# An antibody Fv against a TonB C-terminal domain-containing protein

Target, a bacterial TonB C-terminal domain-containing protein: MTHLEPAMLLHRVEPVYPPLMHQIHRAGRVELRAVISTDGTIQSLQIVGGDPGFYPSAIEAVQQWRYRPTILNGQPVEVETYITVIYQLQ

Starting Fv, with each chain numbered sequentially: VH: EVQLAESGGGLVQPGGSLRLSCAASGFTLRRHIMHWVRQVTGNGLEWVSTIDSLGDTHYSDSVKGRFTVSRENAKNALFLQINGLRAGDTAVYYCARLSYEVGLYIDLWGRGTLVTVSS VL: DIQMTQSPSSLSASLGDRVTITCRASQTIGNFLNWYQQKPGKAPKLLIYGAKKLQIGVPSRFSGSGSGTDFTLTISSLQPEDFATYYCQQSNGGSPFTFGQGTRLEIK

Computed backbone of the complex, before any changes:
Amino acid sequence: MTHLEPAMLLHRVEPVYPPLMHQIHRAGRVELRAVISTDGTIQSLQIVGGDPGFYPSAIEAVQQWRYRPTILNGQPVEVETYITVIYQLQ
Amino acid sequence: EVQLAESGGGLVQPGGSLRLSCAASGFTLRRHIMHWVRQVTGNGLEWVSTIDSLGDTHYSDSVKGRFTVSRENAKNALFLQINGLRAGDTAVYYCARLSYEVGLYIDLWGRGTLVTVSS
Amino acid sequence: DIQMTQSPSSLSASLGDRVTITCRASQTIGNFLNWYQQKPGKAPKLLIYGAKKLQIGVPSRFSGSGSGTDFTLTISSLQPEDFATYYCQQSNGGSPFTFGQGTRLEIK
């Protein structure tokens, strides 16, 4: 899976830990496939897998993320990337 | 044409087994989260099982330990092995595709295959 | 599991009527609520996703509203082809997702 460098992520909205998952002490992850638009916003977002209990939280957060636009030959381009959202208990 | 087609249903005795198949055409099945959903005659829809693009599987409590979902990428097909069948398993079984869009909805259903468990 | 309760279980209405079907979740599901239409002998068909968003190809007389626990599907002017059973479905947990018991809409 291809992940963009961390420095490309300009604005990261924190995913909200789902209350039911926190209550039952369940940790997990969500894997997503995203197309990053030429302006660095999320153009499309698809769940690839992970723990379904976290899917809505991951979608709601990642939809608000913004990336630095990728430049190829002086022009901004769309980029497909994979995103892993990790949910850990403290 | 993008479609799903189920097969393998039929009449079976309690305790018996069937293998349900779902052929996908017009798209690559392994790139999507896929579900099995069943419908008892005159009643609502019930989620049965899921296989995601990573190959991880999930089952409803009512079928856990008896049903096994699998995928054969070379055949572009989804399967559900259903064992230890009971009267309550009598239903039309659908394979269903989870949308890749936000909103987490089913965007494609098969035609369904009927499983009847006689007593 | 999140229980979904639809109301009414069935109703009869005349062509041109405004029809409203409600769906209640046993706990908050945000806007992760979908509506499906099913005609006899056919698989369900998506109408509304994300509580309010109309699927491509669905007539604009269909609309969805609500968030949290209480949701409504509205048909603004009933047409003959709208005779069907309607299901709400929560997708807040992904798996298990759950469906309402259905609302059978009959035309007088």

All structures and outcomes here come from computation, and none has been checked by experiment.

## CDR-H2 and the target's strand

The first mutant combines VH S53R and Y100N, and the predicted consequence is a gain in binding. Position 53 in CDR-H2 keeps its backbone hydrogen bond and packing with Val48, on a target strand. (Residues without a VH or VL label are the target's.) The long arginine adds a hydrogen bond to Gln46, though it sits near the like-charged Arg33. In CDR-H3, VH Asn100 touches Gln46 as the tyrosine did. Meanwhile, VH Arg31 loses its backbone hydrogen bond to Gln46 and leaves the vicinity of Arg33. Neither mutation can take sole credit, and both carry forward in the new parent, the best design so far.

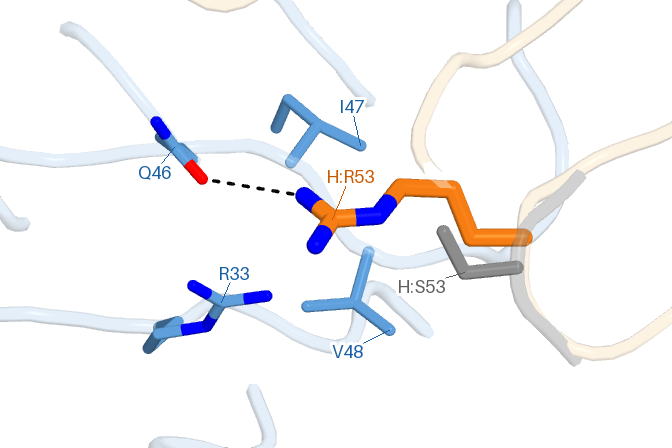
VH S53R beside Arg33, Gln46, Ile47 and Val48, with the old side chain gray, the new one orange and the target blue. These views use one predicted model apiece and draw its polar contacts as dashes; a bond that most other predictions lack is treated as absent in the text.

With VH T50N and D52L, expected affinity trails the parent's by a wide margin. In the parent, VH Thr50 rests on Pro52, while VH Asp52 lies against Gly49 and hydrogen-bonds to the Gly50 backbone. Leucine cannot make that bond, a plausible cause, but the mutant has no reliable pose to inspect.

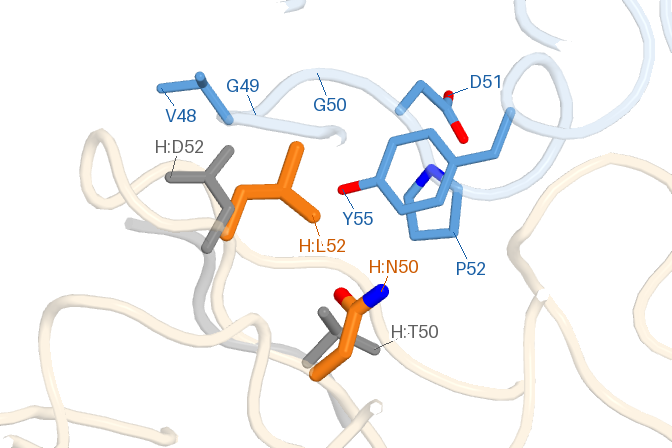
VH D52L and T50N, laid onto the parent's pose, near Gly49, Gly50 and Pro52.

For VH R53A with V102I, modelled binding strength shrinks. Alanine keeps the Val48 interactions but gives up the hydrogen bond to Gln46. In CDR-H3, the larger VH Ile102 still touches Leu45 but trades Ile59 for Ser44 and Gln63. Either change could be responsible.

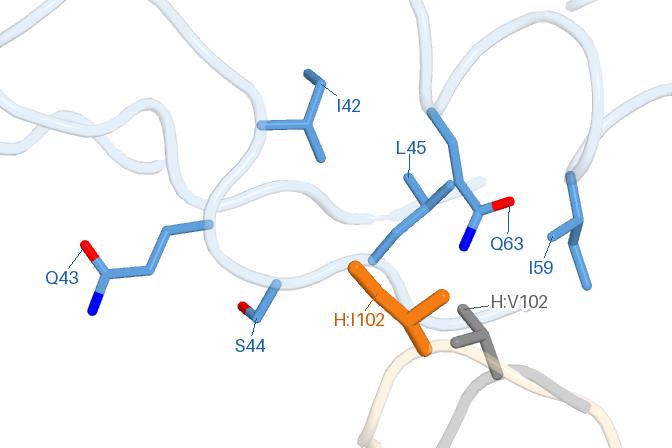
VH V102I with Ser44, Leu45, Ile59 and Gln63.

## CDR-H1 and the CDR3 loops

Carrying VH I33F and VL G94N, the predicted complex appears far less stable than the parent's. VH Ile33 in CDR-H1 sits against Ile47 and Tyr55, and phenylalanine adds Val48. VL Asn94 in CDR-L3 settles on Leu20, which the glycine only grazed. However, VH Thr50 leaves Pro52 and VH His58 leaves Asp51, so the added bulk may displace CDR-H2.

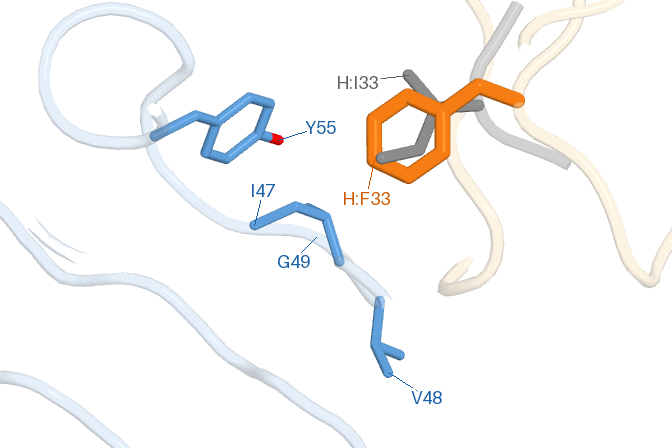
VH I33F among Ile47, Val48, Gly49 and Tyr55.

On its own, VH I33L seems to hurt predicted binding. Leucine touches the same Ile47 and Tyr55, yet those CDR-H2 contacts with Pro52 and Asp51 disappear again. Since the two residues are isomers, isoleucine's shape probably matters as well as its hydrophobicity.

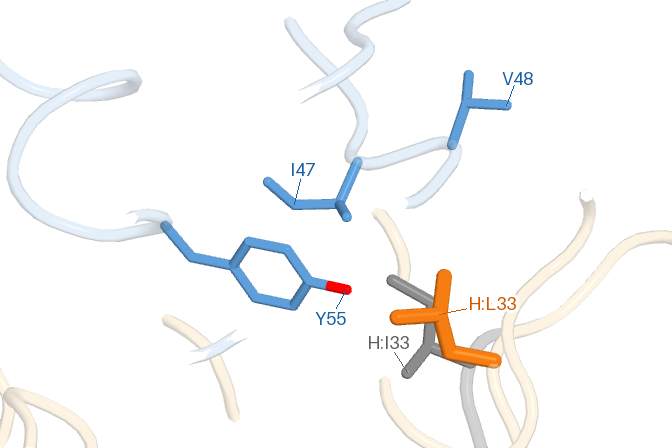
VH I33L beside Ile47, Val48 and Tyr55.

Under VH N100L, computed affinity hardly moves, and the parent keeps its asparagine. Both side chains lie against Gln46, suggesting that this contact does not need a polar partner.

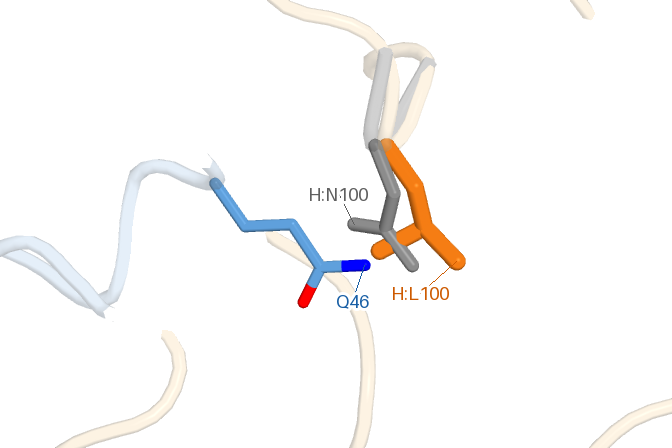
VH N100L next to Gln46.

## Along CDR-H2 and into CDR-H3

Pairing VH R53D with H58Y brings a predicted loss in binding. Aspartate no longer hydrogen-bonds to Gln46, although VH Asn100 now does. VH Tyr58 replaces histidine's hydrogen bond to the Gly50 backbone with packing, keeping Asp51 and Pro52, and VH Asp56 gains a salt bridge to Arg29. This mutant alone cannot say which mutation is costly.

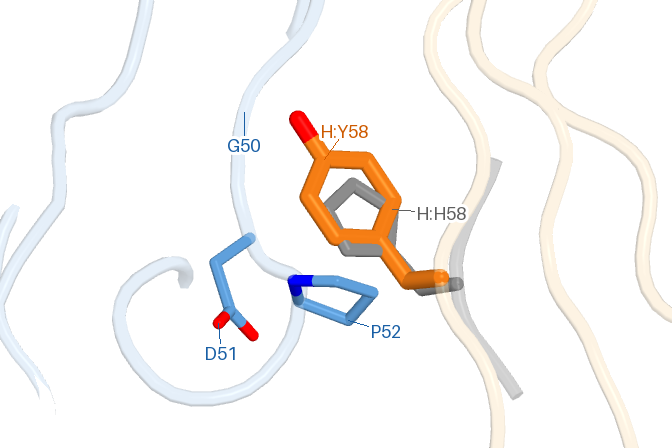
VH H58Y against Gly50, Asp51 and Pro52.

The affinity predicted for VH L54W falls short of the parent's. The CDR-H2 leucine touches Met1, Glu31 and Val48, whereas tryptophan keeps only Glu31 and Val48. Its broad, rigid ring may fit this patch less well.

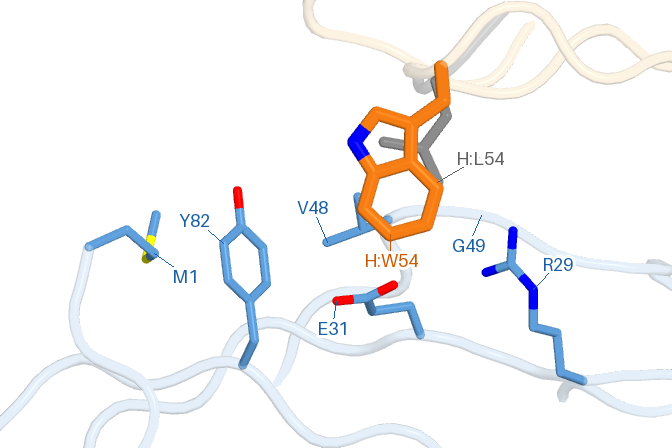
VH L54W near Met1, Glu31 and Val48.

For VH R53Y with L104I, computed binding strength drops sharply. Tyrosine holds Val48 but loses the Gln46 hydrogen bond. In CDR-H3, VH Leu104 lies on the helical residues Tyr55, Pro56 and Ile59. Isoleucine keeps these and adds Ile47, but VH Val102 comes off Ile59. Branching closer to the backbone may disturb the loop's fit, though the two mutations cannot be separated.

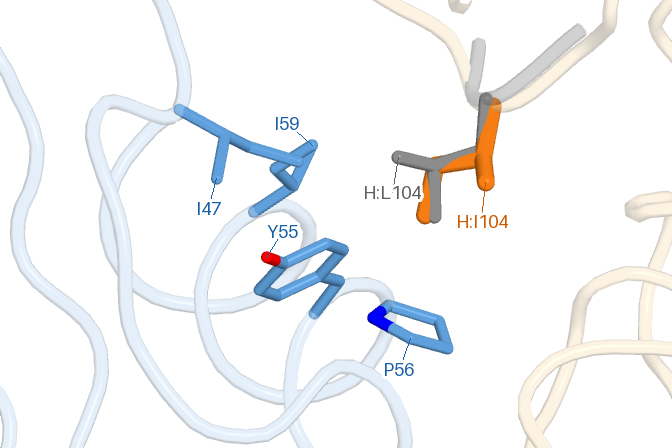
VH L104I among Ile47, Tyr55, Pro56 and Ile59.

With VH L54D, the modelled complex looks less stable than the parent's. Leucine's packing on Met1, Glu31 and Val48 disappears, and a negative charge now sits near Glu31. Lost nonpolar contact and repulsion probably both contribute.

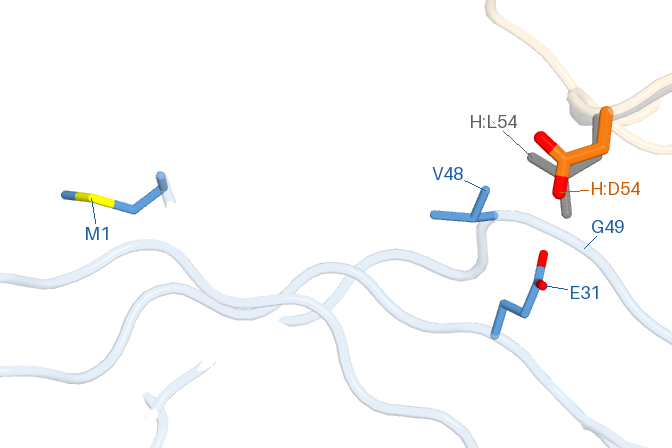
VH L54D with Met1, Glu31, Val48 and Gly49.

## The target's helical face and neighboring loop

Together, VH D52N and VL F32V are predicted to hurt binding badly. Asparagine preserves the Gly49 contact and the hydrogen bond to Gly50. In CDR-L1, however, the phenylalanine ring covered Pro56 and Glu60, and the small valine makes no lasting contact. That loss is the visible suspect, but CDR-H2 also rearranges, with VH Asp56 replacing VH His58 in a hydrogen bond to Gly50.

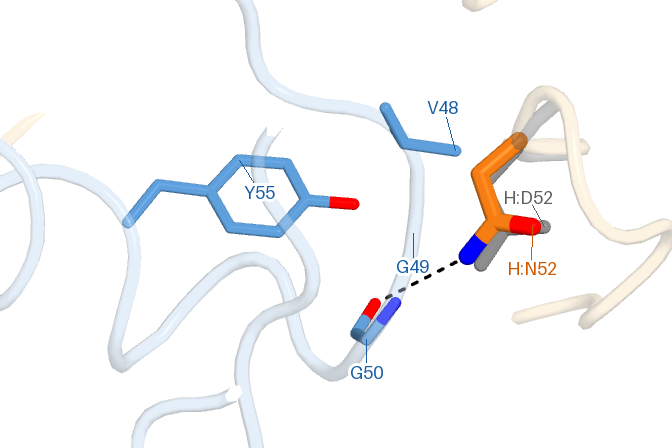
VH D52N beside Val48, Gly49, Gly50 and Tyr55.

Under VH L104Y, expected affinity moves downward. Tyrosine retains Pro56 but loses Tyr55 and Ile59, and VH Val102 lifts away from Leu45 and Ile59. The ring seems too large to sit where leucine does, which would also unsettle its neighbor.

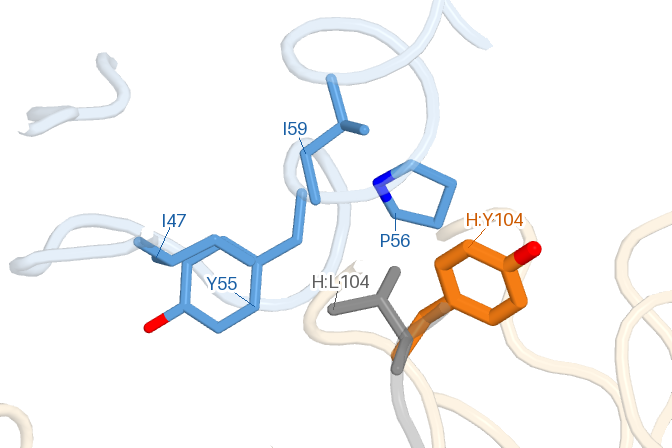
VH L104Y with Ile47, Tyr55, Pro56 and Ile59.

Combining VH R53D and L104I gives a large predicted loss. This time VH Asp53 forms a salt bridge with Arg33, but again lacks the hydrogen bond to Gln46. VH Ile104 gains Ile47 and loses Ile59, while CDR-H2 gives up contacts with Asp51 and Pro52. Turning a repulsive charge pair into an attractive one is not enough here.

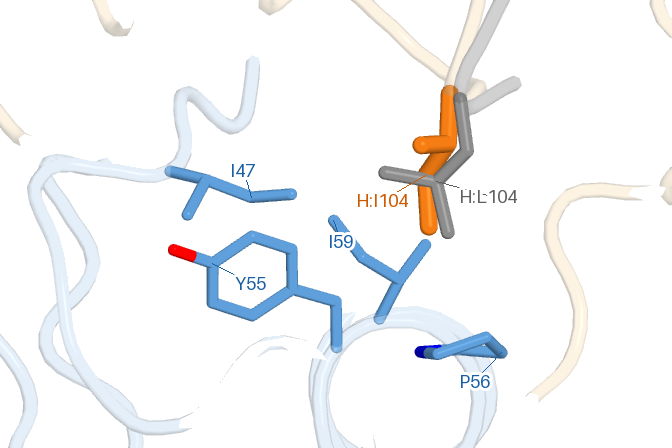
VH L104I next to Ile47, Tyr55, Pro56 and Ile59.

The modelled affinity of VH I33L with VL G93K is below the parent's. VL Lys93 reaches Leu20, where the glycine only brushed Gly53 and Pro56. VH Leu33 keeps Ile47 and Tyr55, but CDR-H2 loosens around Gly50, Asp51 and Pro52. This resembles VH I33L alone, so the lysine offers no evident rescue.

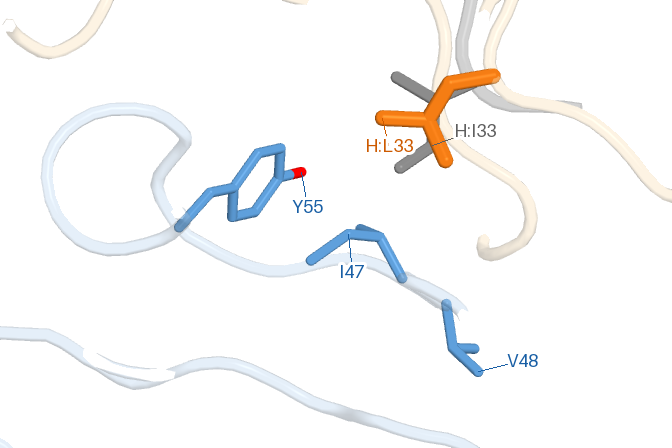
VH I33L against Ile47, Val48 and Tyr55.

For VH R53F with VL N92R, predicted binding weakens greatly. Phenylalanine keeps the Val48 interactions and lies against Gln46, but cannot hydrogen-bond to it as arginine did. VL Arg92 forms a salt bridge with Glu60, where asparagine only skimmed Pro56. VH Asn100 picks up a hydrogen bond to Gln46, and VH Leu54 loses Glu31. These exchanges do not readily explain so large a drop.

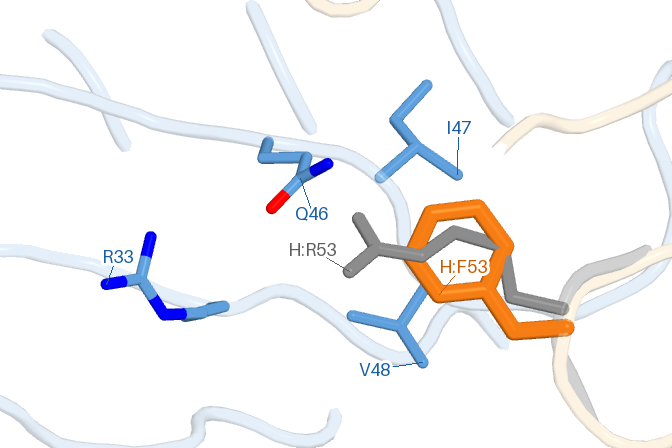
VH R53F beside Arg33, Gln46, Ile47 and Val48.

Carrying VH H58T and L104F, the computed complex appears much less stable, and no dependable pose emerges. The short threonine may fail to span histidine's site over Gly50, Asp51 and Pro52. Phenylalanine may crowd leucine's site on the helix, as tyrosine seemed to.

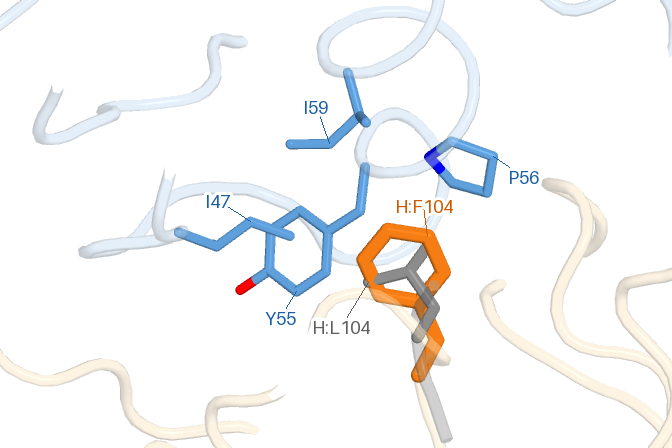
VH L104F with Ile47, Tyr55, Pro56 and Ile59.

VH D52E seems, by prediction, to damage binding severely, and the model cannot place the Fv with confidence. Glutamate keeps the charge and adds just one methylene. Aspartate's fit against Gly49 and the Gly50 backbone therefore probably depends on its short length.

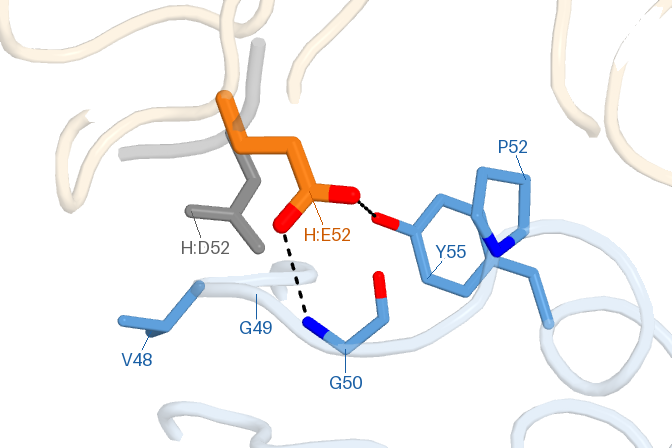
VH D52E near Val48, Gly49, Gly50, Pro52 and Tyr55.

Under VH H58Y alone, predicted affinity moves upward, and this mutant becomes the parent. Histidine's hydrogen bond to Gly50 is lost, but the larger ring spreads over Gly50, Asp51 and Pro52, and VH Asp56 gains the salt bridge to Arg29. Together these likely outweigh the lost bond. The result also identifies VH R53D as the costly mutation in their earlier pairing.

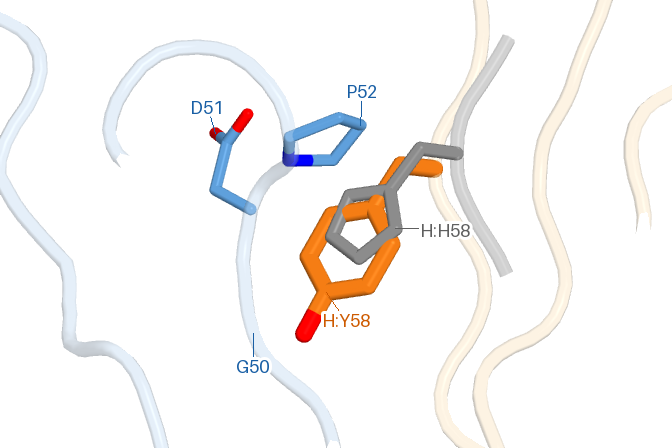
VH H58Y over Gly50, Asp51 and Pro52.

## The interface as a whole

The best design carries VH S53R, H58Y and Y100N. It is predicted to bind far better than the starting Fv, with a confidently modelled interface.

Its sequence is: VH: EVQLAESGGGLVQPGGSLRLSCAASGFTLRRHIMHWVRQVTGNGLEWVSTIDRLGDTYYSDSVKGRFTVSRENAKNALFLQINGLRAGDTAVYYCARLSNEVGLYIDLWGRGTLVTVSS VL: DIQMTQSPSSLSASLGDRVTITCRASQTIGNFLNWYQQKPGKAPKLLIYGAKKLQIGVPSRFSGSGSGTDFTLTISSLQPEDFATYYCQQSNGGSPFTFGQGTRLEIK

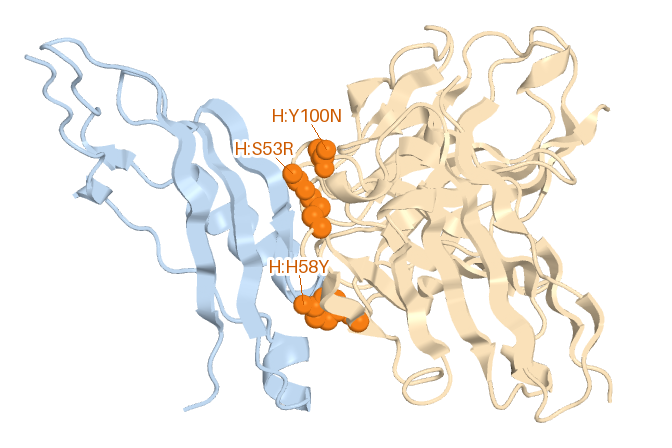
The whole final complex, with the target pale blue, the Fv pale orange and side chains that differ from the start as orange spheres.

The predictions favor a CDR-H2 that follows the target from Gln46 to Pro52. They prefer a short aspartate at VH 52 for the Gly50 backbone, and arginine at VH 53, which reaches Gln46 while its backbone pairs with Val48. Leucine suits VH 54, against Glu31 and Val48. Tyrosine at VH 58 covers Gly50 to Pro52, with VH Asp56 meeting Arg29.

Around the helix, the models favor closely fitted hydrophobic side chains: VH Ile33 on Ile47 and Tyr55, VH Val102 on Leu45 and Ile59, and VH Leu104 on Tyr55, Pro56 and Ile59. VL Phe32 on Pro56 and Glu60 also looks worth keeping, although it and VH Val102 were changed only in combinations. VH 100 accepts asparagine or leucine.

The predictions argue against lengthening VH Asp52, placing an acid at VH 53 or 54, putting large rings at VH 54 or 104, and reshaping VH Ile33. They also give little reason to pursue a new salt bridge at the cost of an existing close fit.